The target is the putative pterin-4-alpha-carbinolamine dehydratase of Ephemeroptericola cinctiostellae.

Target sequence: MVDVSDELKNSVECLSGWDHDVLFSMIHKTFVFKNFNQAFGFMTRVALYAEQVNHHPDWRNAWNTVHVILTTVDVGGLTIKDVAMAEFMDGVHSQIQAF

Starting nanobody, numbered sequentially along the chain: QVQLQESGGGLVQAGGSLRLSCAASGSISSIDAMGWYRQAPGKQREFVAISMIVRIKIAGSVKGRFTISRDNAKNTVYLQMNSLEPEDTAVYYCNVLTPTGKYWGQGTQVTVSA

All structures and effects on binding described here are computed predictions, and none has been measured by experiment.

The first step changes Asp32 to Leu in the nanobody's CDR1, and the result is expected to be a stronger binder. The aspartate forms a salt bridge with target Arg60, whereas the leucine rests against target His67. Covering that ring may be worth more than a charge pair that must compete with water. This design becomes the incumbent, the best so far and the basis for further substitutions.

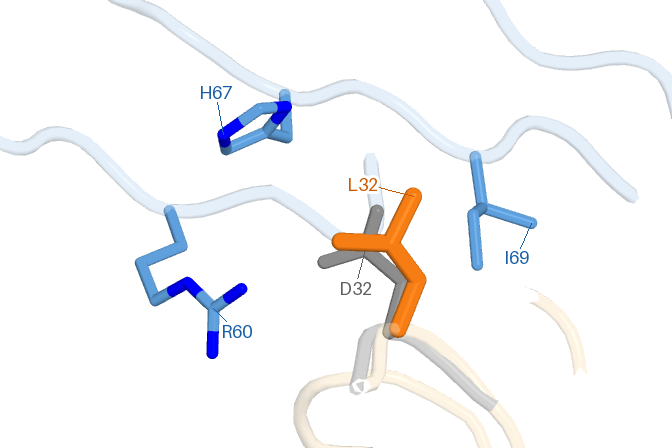
Asp32 to Leu, with the old side chain in gray, the new one in orange, and target Arg60, His67 and Ile69 in blue. Each close-up shows one of several predicted models, with close polar atoms joined by dashes; the text follows the consensus of the predictions, so the two can differ.

Combining Leu32 to Gln, Ile53 to Asn, Arg55 to Tyr and Pro99 to Asn gives what is expected to be a weaker binder. In CDR2, Asn53 adds a hydrogen bond to target Asp58 but loses the isoleucine's contacts with target His67 and Ile69, while Tyr55 drops a hydrogen bond to the backbone of target His56. The new polar bond perhaps fails to repay these losses.

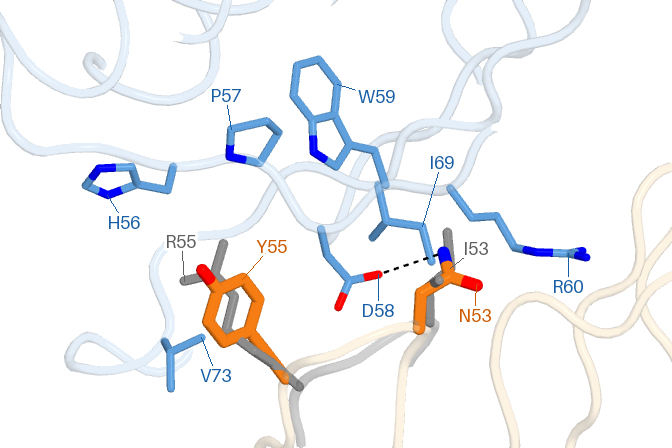
Ile53 to Asn and Arg55 to Tyr, near target His56, Asp58 and Ile69.

With Val54 to Thr and Lys57 to Ala, both in CDR2, the nanobody is expected to be a stronger binder. Threonine keeps the backbone hydrogen bond to target Asp58 and adds one through its hydroxyl. Alanine gives up the lysine's hydrogen bonds to target Thr71 and the backbone of target Phe24 and Ser25, and instead lies against Phe24, as binder Met52 now does too. Both substitutions enter the incumbent, despite some contacts lost elsewhere.

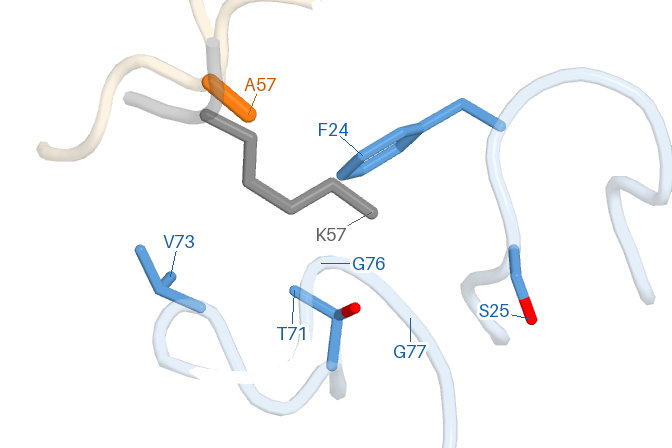
Lys57 to Ala, beside target Phe24, Ser25 and Thr71.

The next step pairs Leu32 to Met with Ile50 to Val, and a much weaker binder is expected. Residue 32 shifts from target His67 to Ile69, the shorter Val50 in CDR2 no longer reaches target Met26, and binder Met52 and Ala57 come off target Phe24. Looser packing on this hydrophobic patch is a plausible cause.

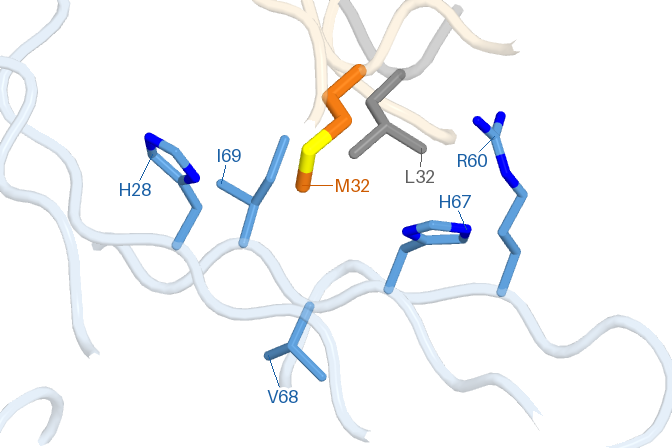
Leu32 to Met, among target His28, His67 and Ile69.

Ser30 to Gln, Ile53 to Thr, Thr54 to Arg and Leu97 to Ser together are expected to make a far weaker binder. The complex cannot be modelled reliably, so the new contacts are unknown. In the incumbent, the replaced residues hydrogen-bond to target Arg60 and Asp58 and cover strand residues including target Trp59 and His28.

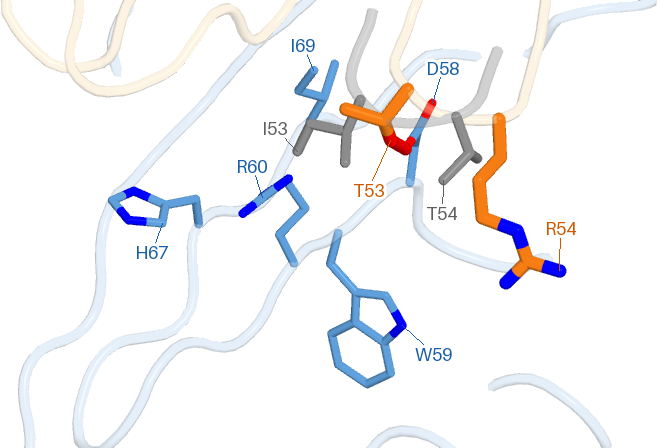
Ile53 to Thr and Thr54 to Arg, with target Asp58, Trp59 and Arg60.

A design carrying Ile50 to Met, Ile53 to Phe, Pro99 to Val and Lys102 to Asn is expected to be a much weaker binder. It has no dependable placement on the target. Phenylalanine may be too bulky for the site between target Trp59 and Ile69, although the other substitutions could equally be responsible.

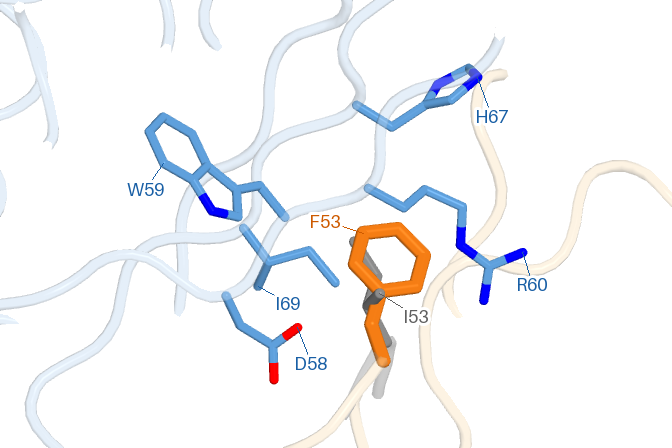
Ile53 to Phe, shown with target Trp59, Arg60 and Ile69.

When Leu32 to Asp, Met52 to Leu, Ile53 to Leu and Ala57 to Lys are combined, the expectation is a far weaker binder. No trustworthy complex emerges. Asp32 and Lys57 both belong to the starting interface, so suspicion falls more on the new leucines, which replace side chains lying on target Ile69.

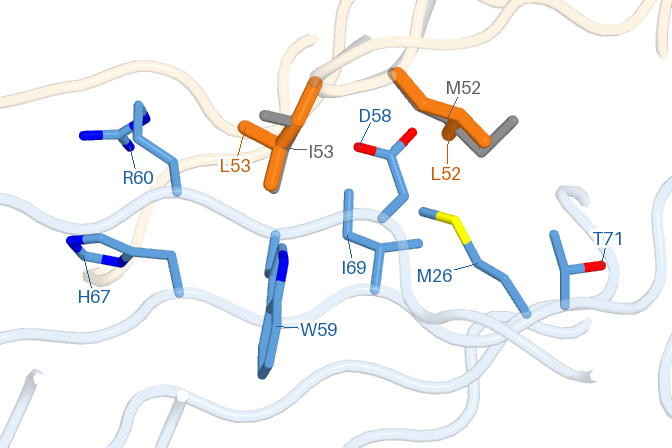
Met52 to Leu and Ile53 to Leu, near target Trp59, Ile69 and Thr71.

Ala57 to Tyr, with Leu97 to Ser in CDR3, is expected to yield a weaker binder. The tyrosine still meets target Phe24 and extends to Gly76, but the serine only grazes target His28, which the leucine covers. Either the lost nonpolar contact or the added bulk could account for the decline.

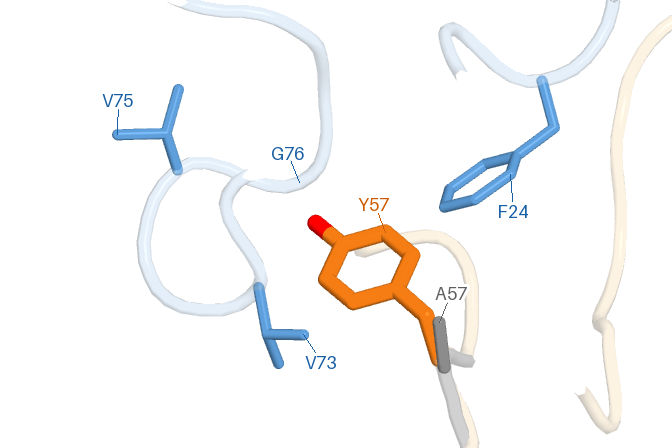
Ala57 to Tyr, beside target Phe24 and Gly76.

After Leu32 to Pro and Lys102 to Met, the nanobody is expected to be a much weaker binder. Its position on the target is too uncertain to assign contacts. Lys102 in CDR3 only brushes the target in the incumbent, so the likelier cause is proline, which removes the leucine from target His67 and may distort CDR1.

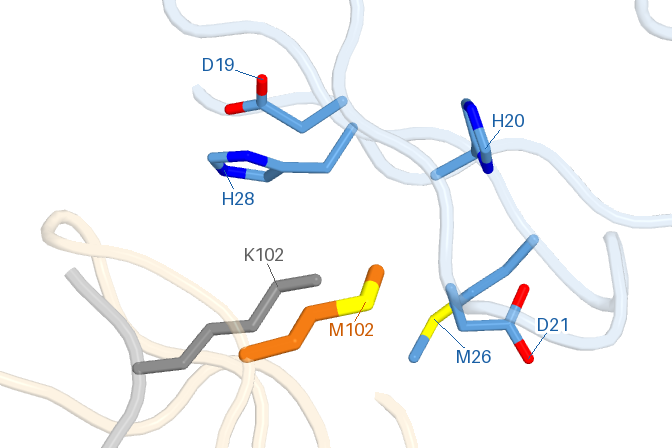
Lys102 to Met, near target Asp19, His20 and Asp21.

Another step introduces Leu32 to Ile, Thr54 to Ser, Ala57 to Thr and Leu97 to Phe, and its product is expected to be a far weaker binder. The old side chains meet target His67, Asp58, Phe24 and His28, respectively. Without a reliable model of the new complex, contacts cannot explain the loss.

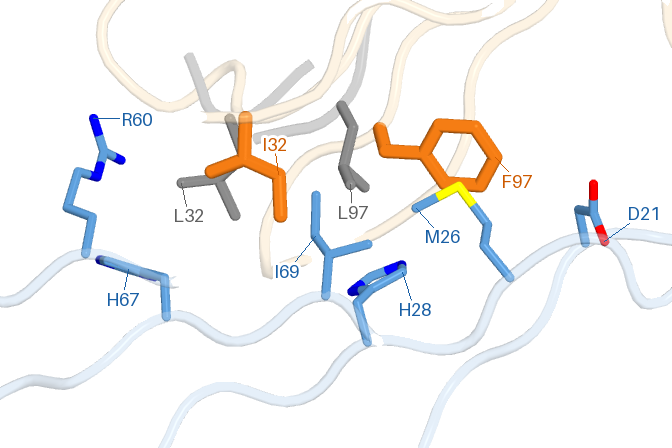
Leu32 to Ile and Leu97 to Phe, with target Met26, His28 and His67.

Thr54 to Ala and Arg55 to Gly are expected to produce a much weaker binder. Both new residues bond to target Asp58 through the backbone, but the threonine's hydroxyl bond disappears, as do the arginine's bonds to the backbone of target His56 and Pro57. Glycine may also make CDR2 more flexible and costlier to fix in place.

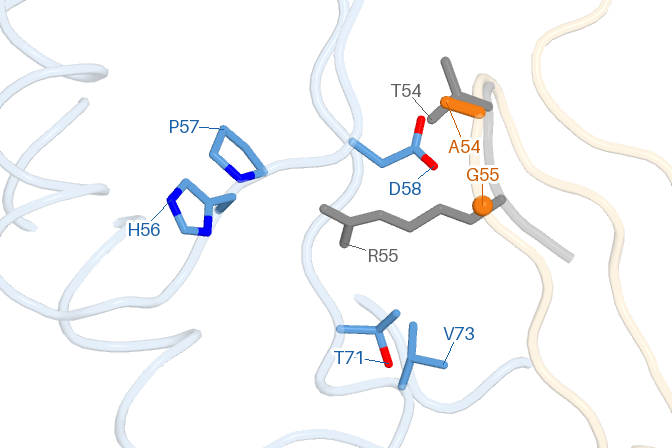
Thr54 to Ala and Arg55 to Gly, alongside target His56, Pro57 and Asp58.

With Ser30 to Ile, Ile31 to Phe, Arg55 to Lys and Ile56 to Leu, the design is expected to be a stronger binder. Lys55 retains the bond to the backbone of target His56 and the contact with Asp58, and also leans on Val73 in a target helix. Ile30 loses the serine's hydrogen bond to target Arg60, and Phe31 and Leu56 make little or no contact. Elsewhere, binder Tyr37 reaches target Phe24 and binder Lys102 regains a salt bridge with target Asp21. All four substitutions pass into the incumbent, their separate contributions unresolved.

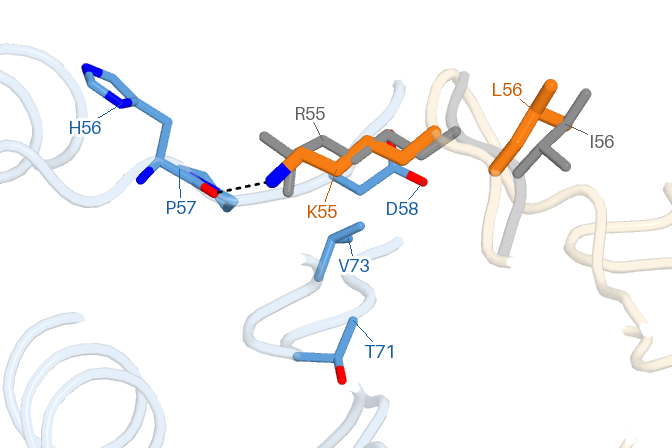
Arg55 to Lys and Ile56 to Leu, near target His56, Asp58 and Val73.

Changing Thr54 to Val alone is expected to leave binding about the same, so the incumbent keeps threonine. Valine, similar in shape, preserves the backbone bond to target Asp58 and loses only the hydroxyl bond. That bond therefore seems to add little, which suggests that the earlier paired gain owes more to Lys57 to Ala.

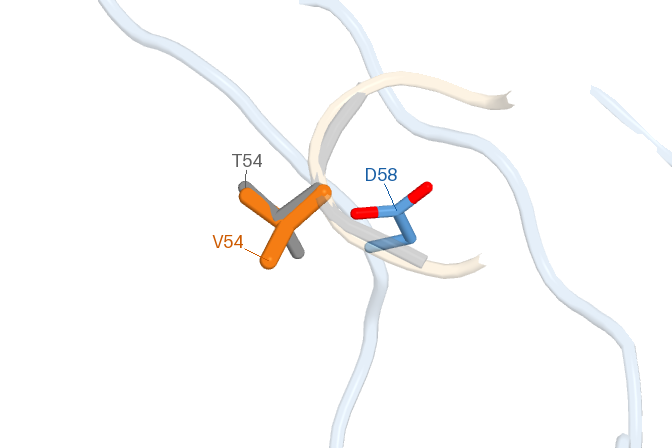
Thr54 to Val, next to target Asp58.

Ile53 to His together with Leu56 to Ile is expected to give a far weaker binder. The model finds no convincing arrangement of the two proteins. Since residue 56 hardly meets the target, the probable cause is a polar ring replacing the aliphatic side chain that lies on target Trp59 and Ile69.

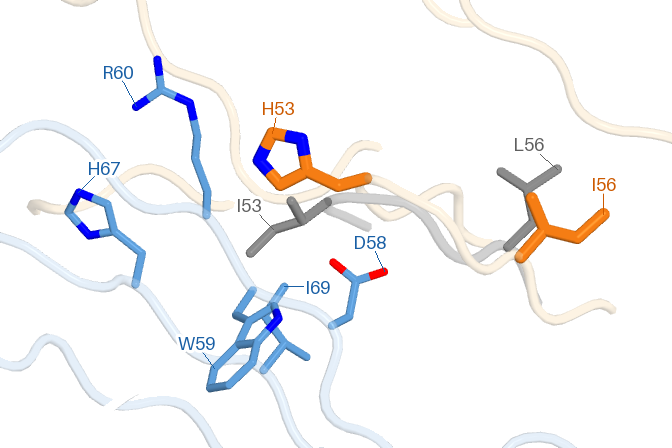
Ile53 to His and Leu56 to Ile, with target Trp59, Arg60 and Ile69.

From Ile50 to Gly, Ile53 to Val, Lys55 to Asn and Leu97 to Ile, a much weaker binder is expected. Gly50 all but leaves target Phe24 and loses Met26, and Val53 only skims the strands that isoleucine covers. Asn55 hydrogen-bonds to target Asp58 and Ile97 spreads onto target Asp21 and Met26, but these gains apparently cannot replace the missing hydrophobic bulk.

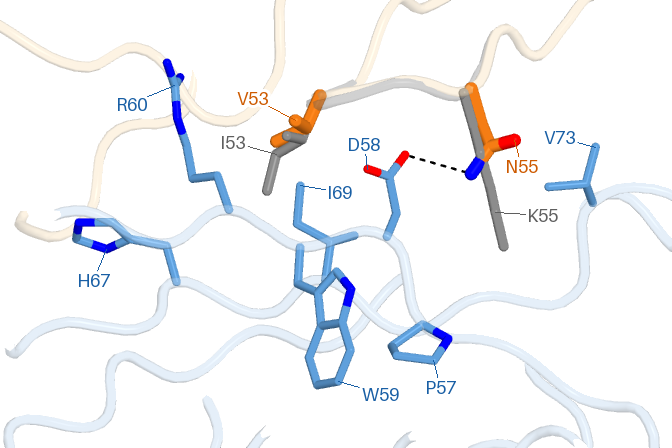
Ile53 to Val and Lys55 to Asn, among target Asp58, Trp59, Ile69 and Val73.

The variant with Ile53 to Leu and Leu97 to Phe is expected to be a much weaker binder. Leu53 keeps the isoleucine's partners and adds target His67, while Phe97 moves from target His28 to Asp21 and Met26. Binder Lys55 and Pro99 lose touch with target Val73 and His67, respectively. The altered shapes may unsettle their neighbours, but the contacts do not explain so large a decline.

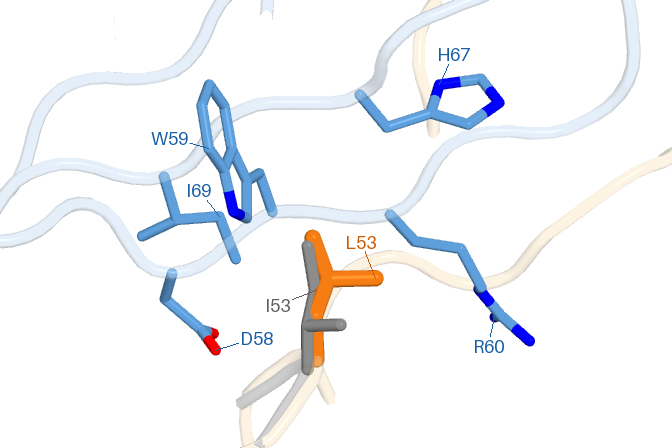
Ile53 to Leu, beside target Trp59, His67 and Ile69.

Ile30 to Gln and Met52 to Val are expected to make the nanobody a far weaker binder. No binding geometry can be assigned with confidence. Residue 30 is peripheral, whereas Met52 spans target Phe24, Ile69 and Thr71, a reach that the short, branched valine probably lacks.

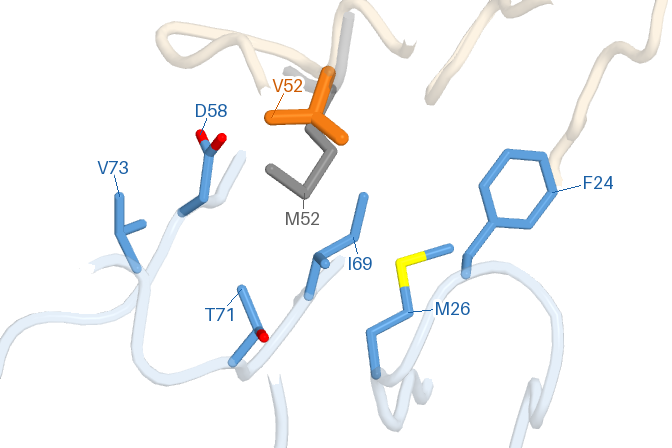
Met52 to Val, with target Phe24, Ile69 and Thr71.

Ile50 to Leu, made on its own, is expected to give a much weaker binder. Isoleucine sits against target Phe24 and Met26, but leucine keeps only a faint contact with Met26. Binder Tyr37, Phe47 and Met52 also lose target Phe24, and new hydrogen bonds to target His20 and Asp21 do not compensate. Moving a single methyl branch thus appears to disturb the whole hydrophobic cluster.

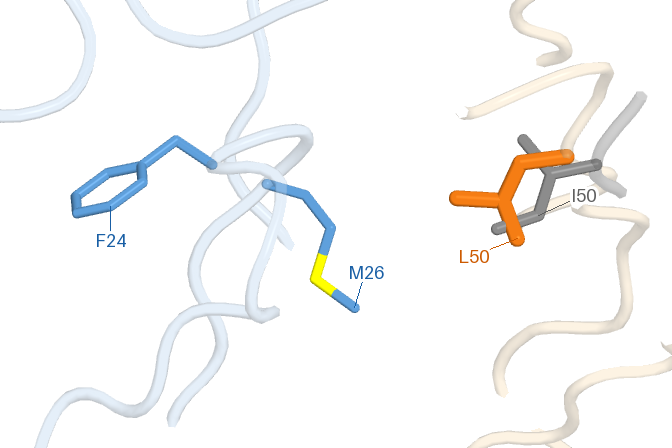
Ile50 to Leu, next to target Phe24 and Met26.

With Thr54 to Val and Lys55 to Arg, the design is expected to be a weaker binder. Valine again forfeits the hydroxyl bond to target Asp58. Arginine stays against target Asp58 and Val73 but bonds to the backbone of target Thr71 in place of His56. Because the valine alone is about neutral, the arginine is the likely cause, at least in this pairing.

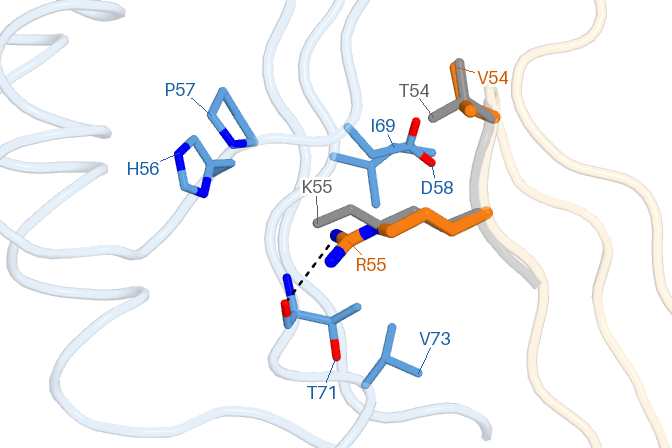
Thr54 to Val and Lys55 to Arg, near target His56, Asp58 and Thr71.

The best design overall carries Ser30 to Ile, Ile31 to Phe, Asp32 to Leu, Val54 to Thr, Arg55 to Lys, Ile56 to Leu and Lys57 to Ala. It is expected to be a much stronger binder than the starting nanobody, and its interface is predicted with confidence.

Final sequence: QVQLQESGGGLVQAGGSLRLSCAASGSISIFLAMGWYRQAPGKQREFVAISMITKLAIAGSVKGRFTISRDNAKNTVYLQMNSLEPEDTAVYYCNVLTPTGKYWGQGTQVTVSA

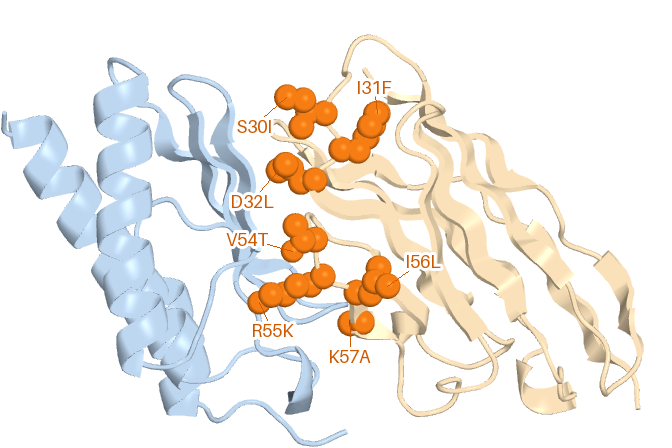
The final complex, with the target in pale blue, the binder in pale orange and side chains that differ from the start as orange spheres.

Against this target, the predictions favor closely fitted nonpolar side chains centred on CDR2. Binder Ile50, Met52 and Ala57 join framework Tyr37 and Phe47 around Phe24 in a target loop, and position 50 prefers isoleucine even over leucine. Binder Ile53 covers the target strands at Trp59, Arg60 and Ile69, and every design that replaces it fares worse, though always with other substitutions present. Binder residues 53 and 54 hold target Asp58 through backbone hydrogen bonds, with threonine or valine acceptable at 54, while lysine appears preferable to arginine at 55. Outside CDR2, the predictions favor leucine over aspartate at binder position 32, against target His67, and support keeping Leu97 on target His28. They argue against shrinking, reshaping or adding polarity to the central hydrophobic side chains, even when new hydrogen bonds form in exchange.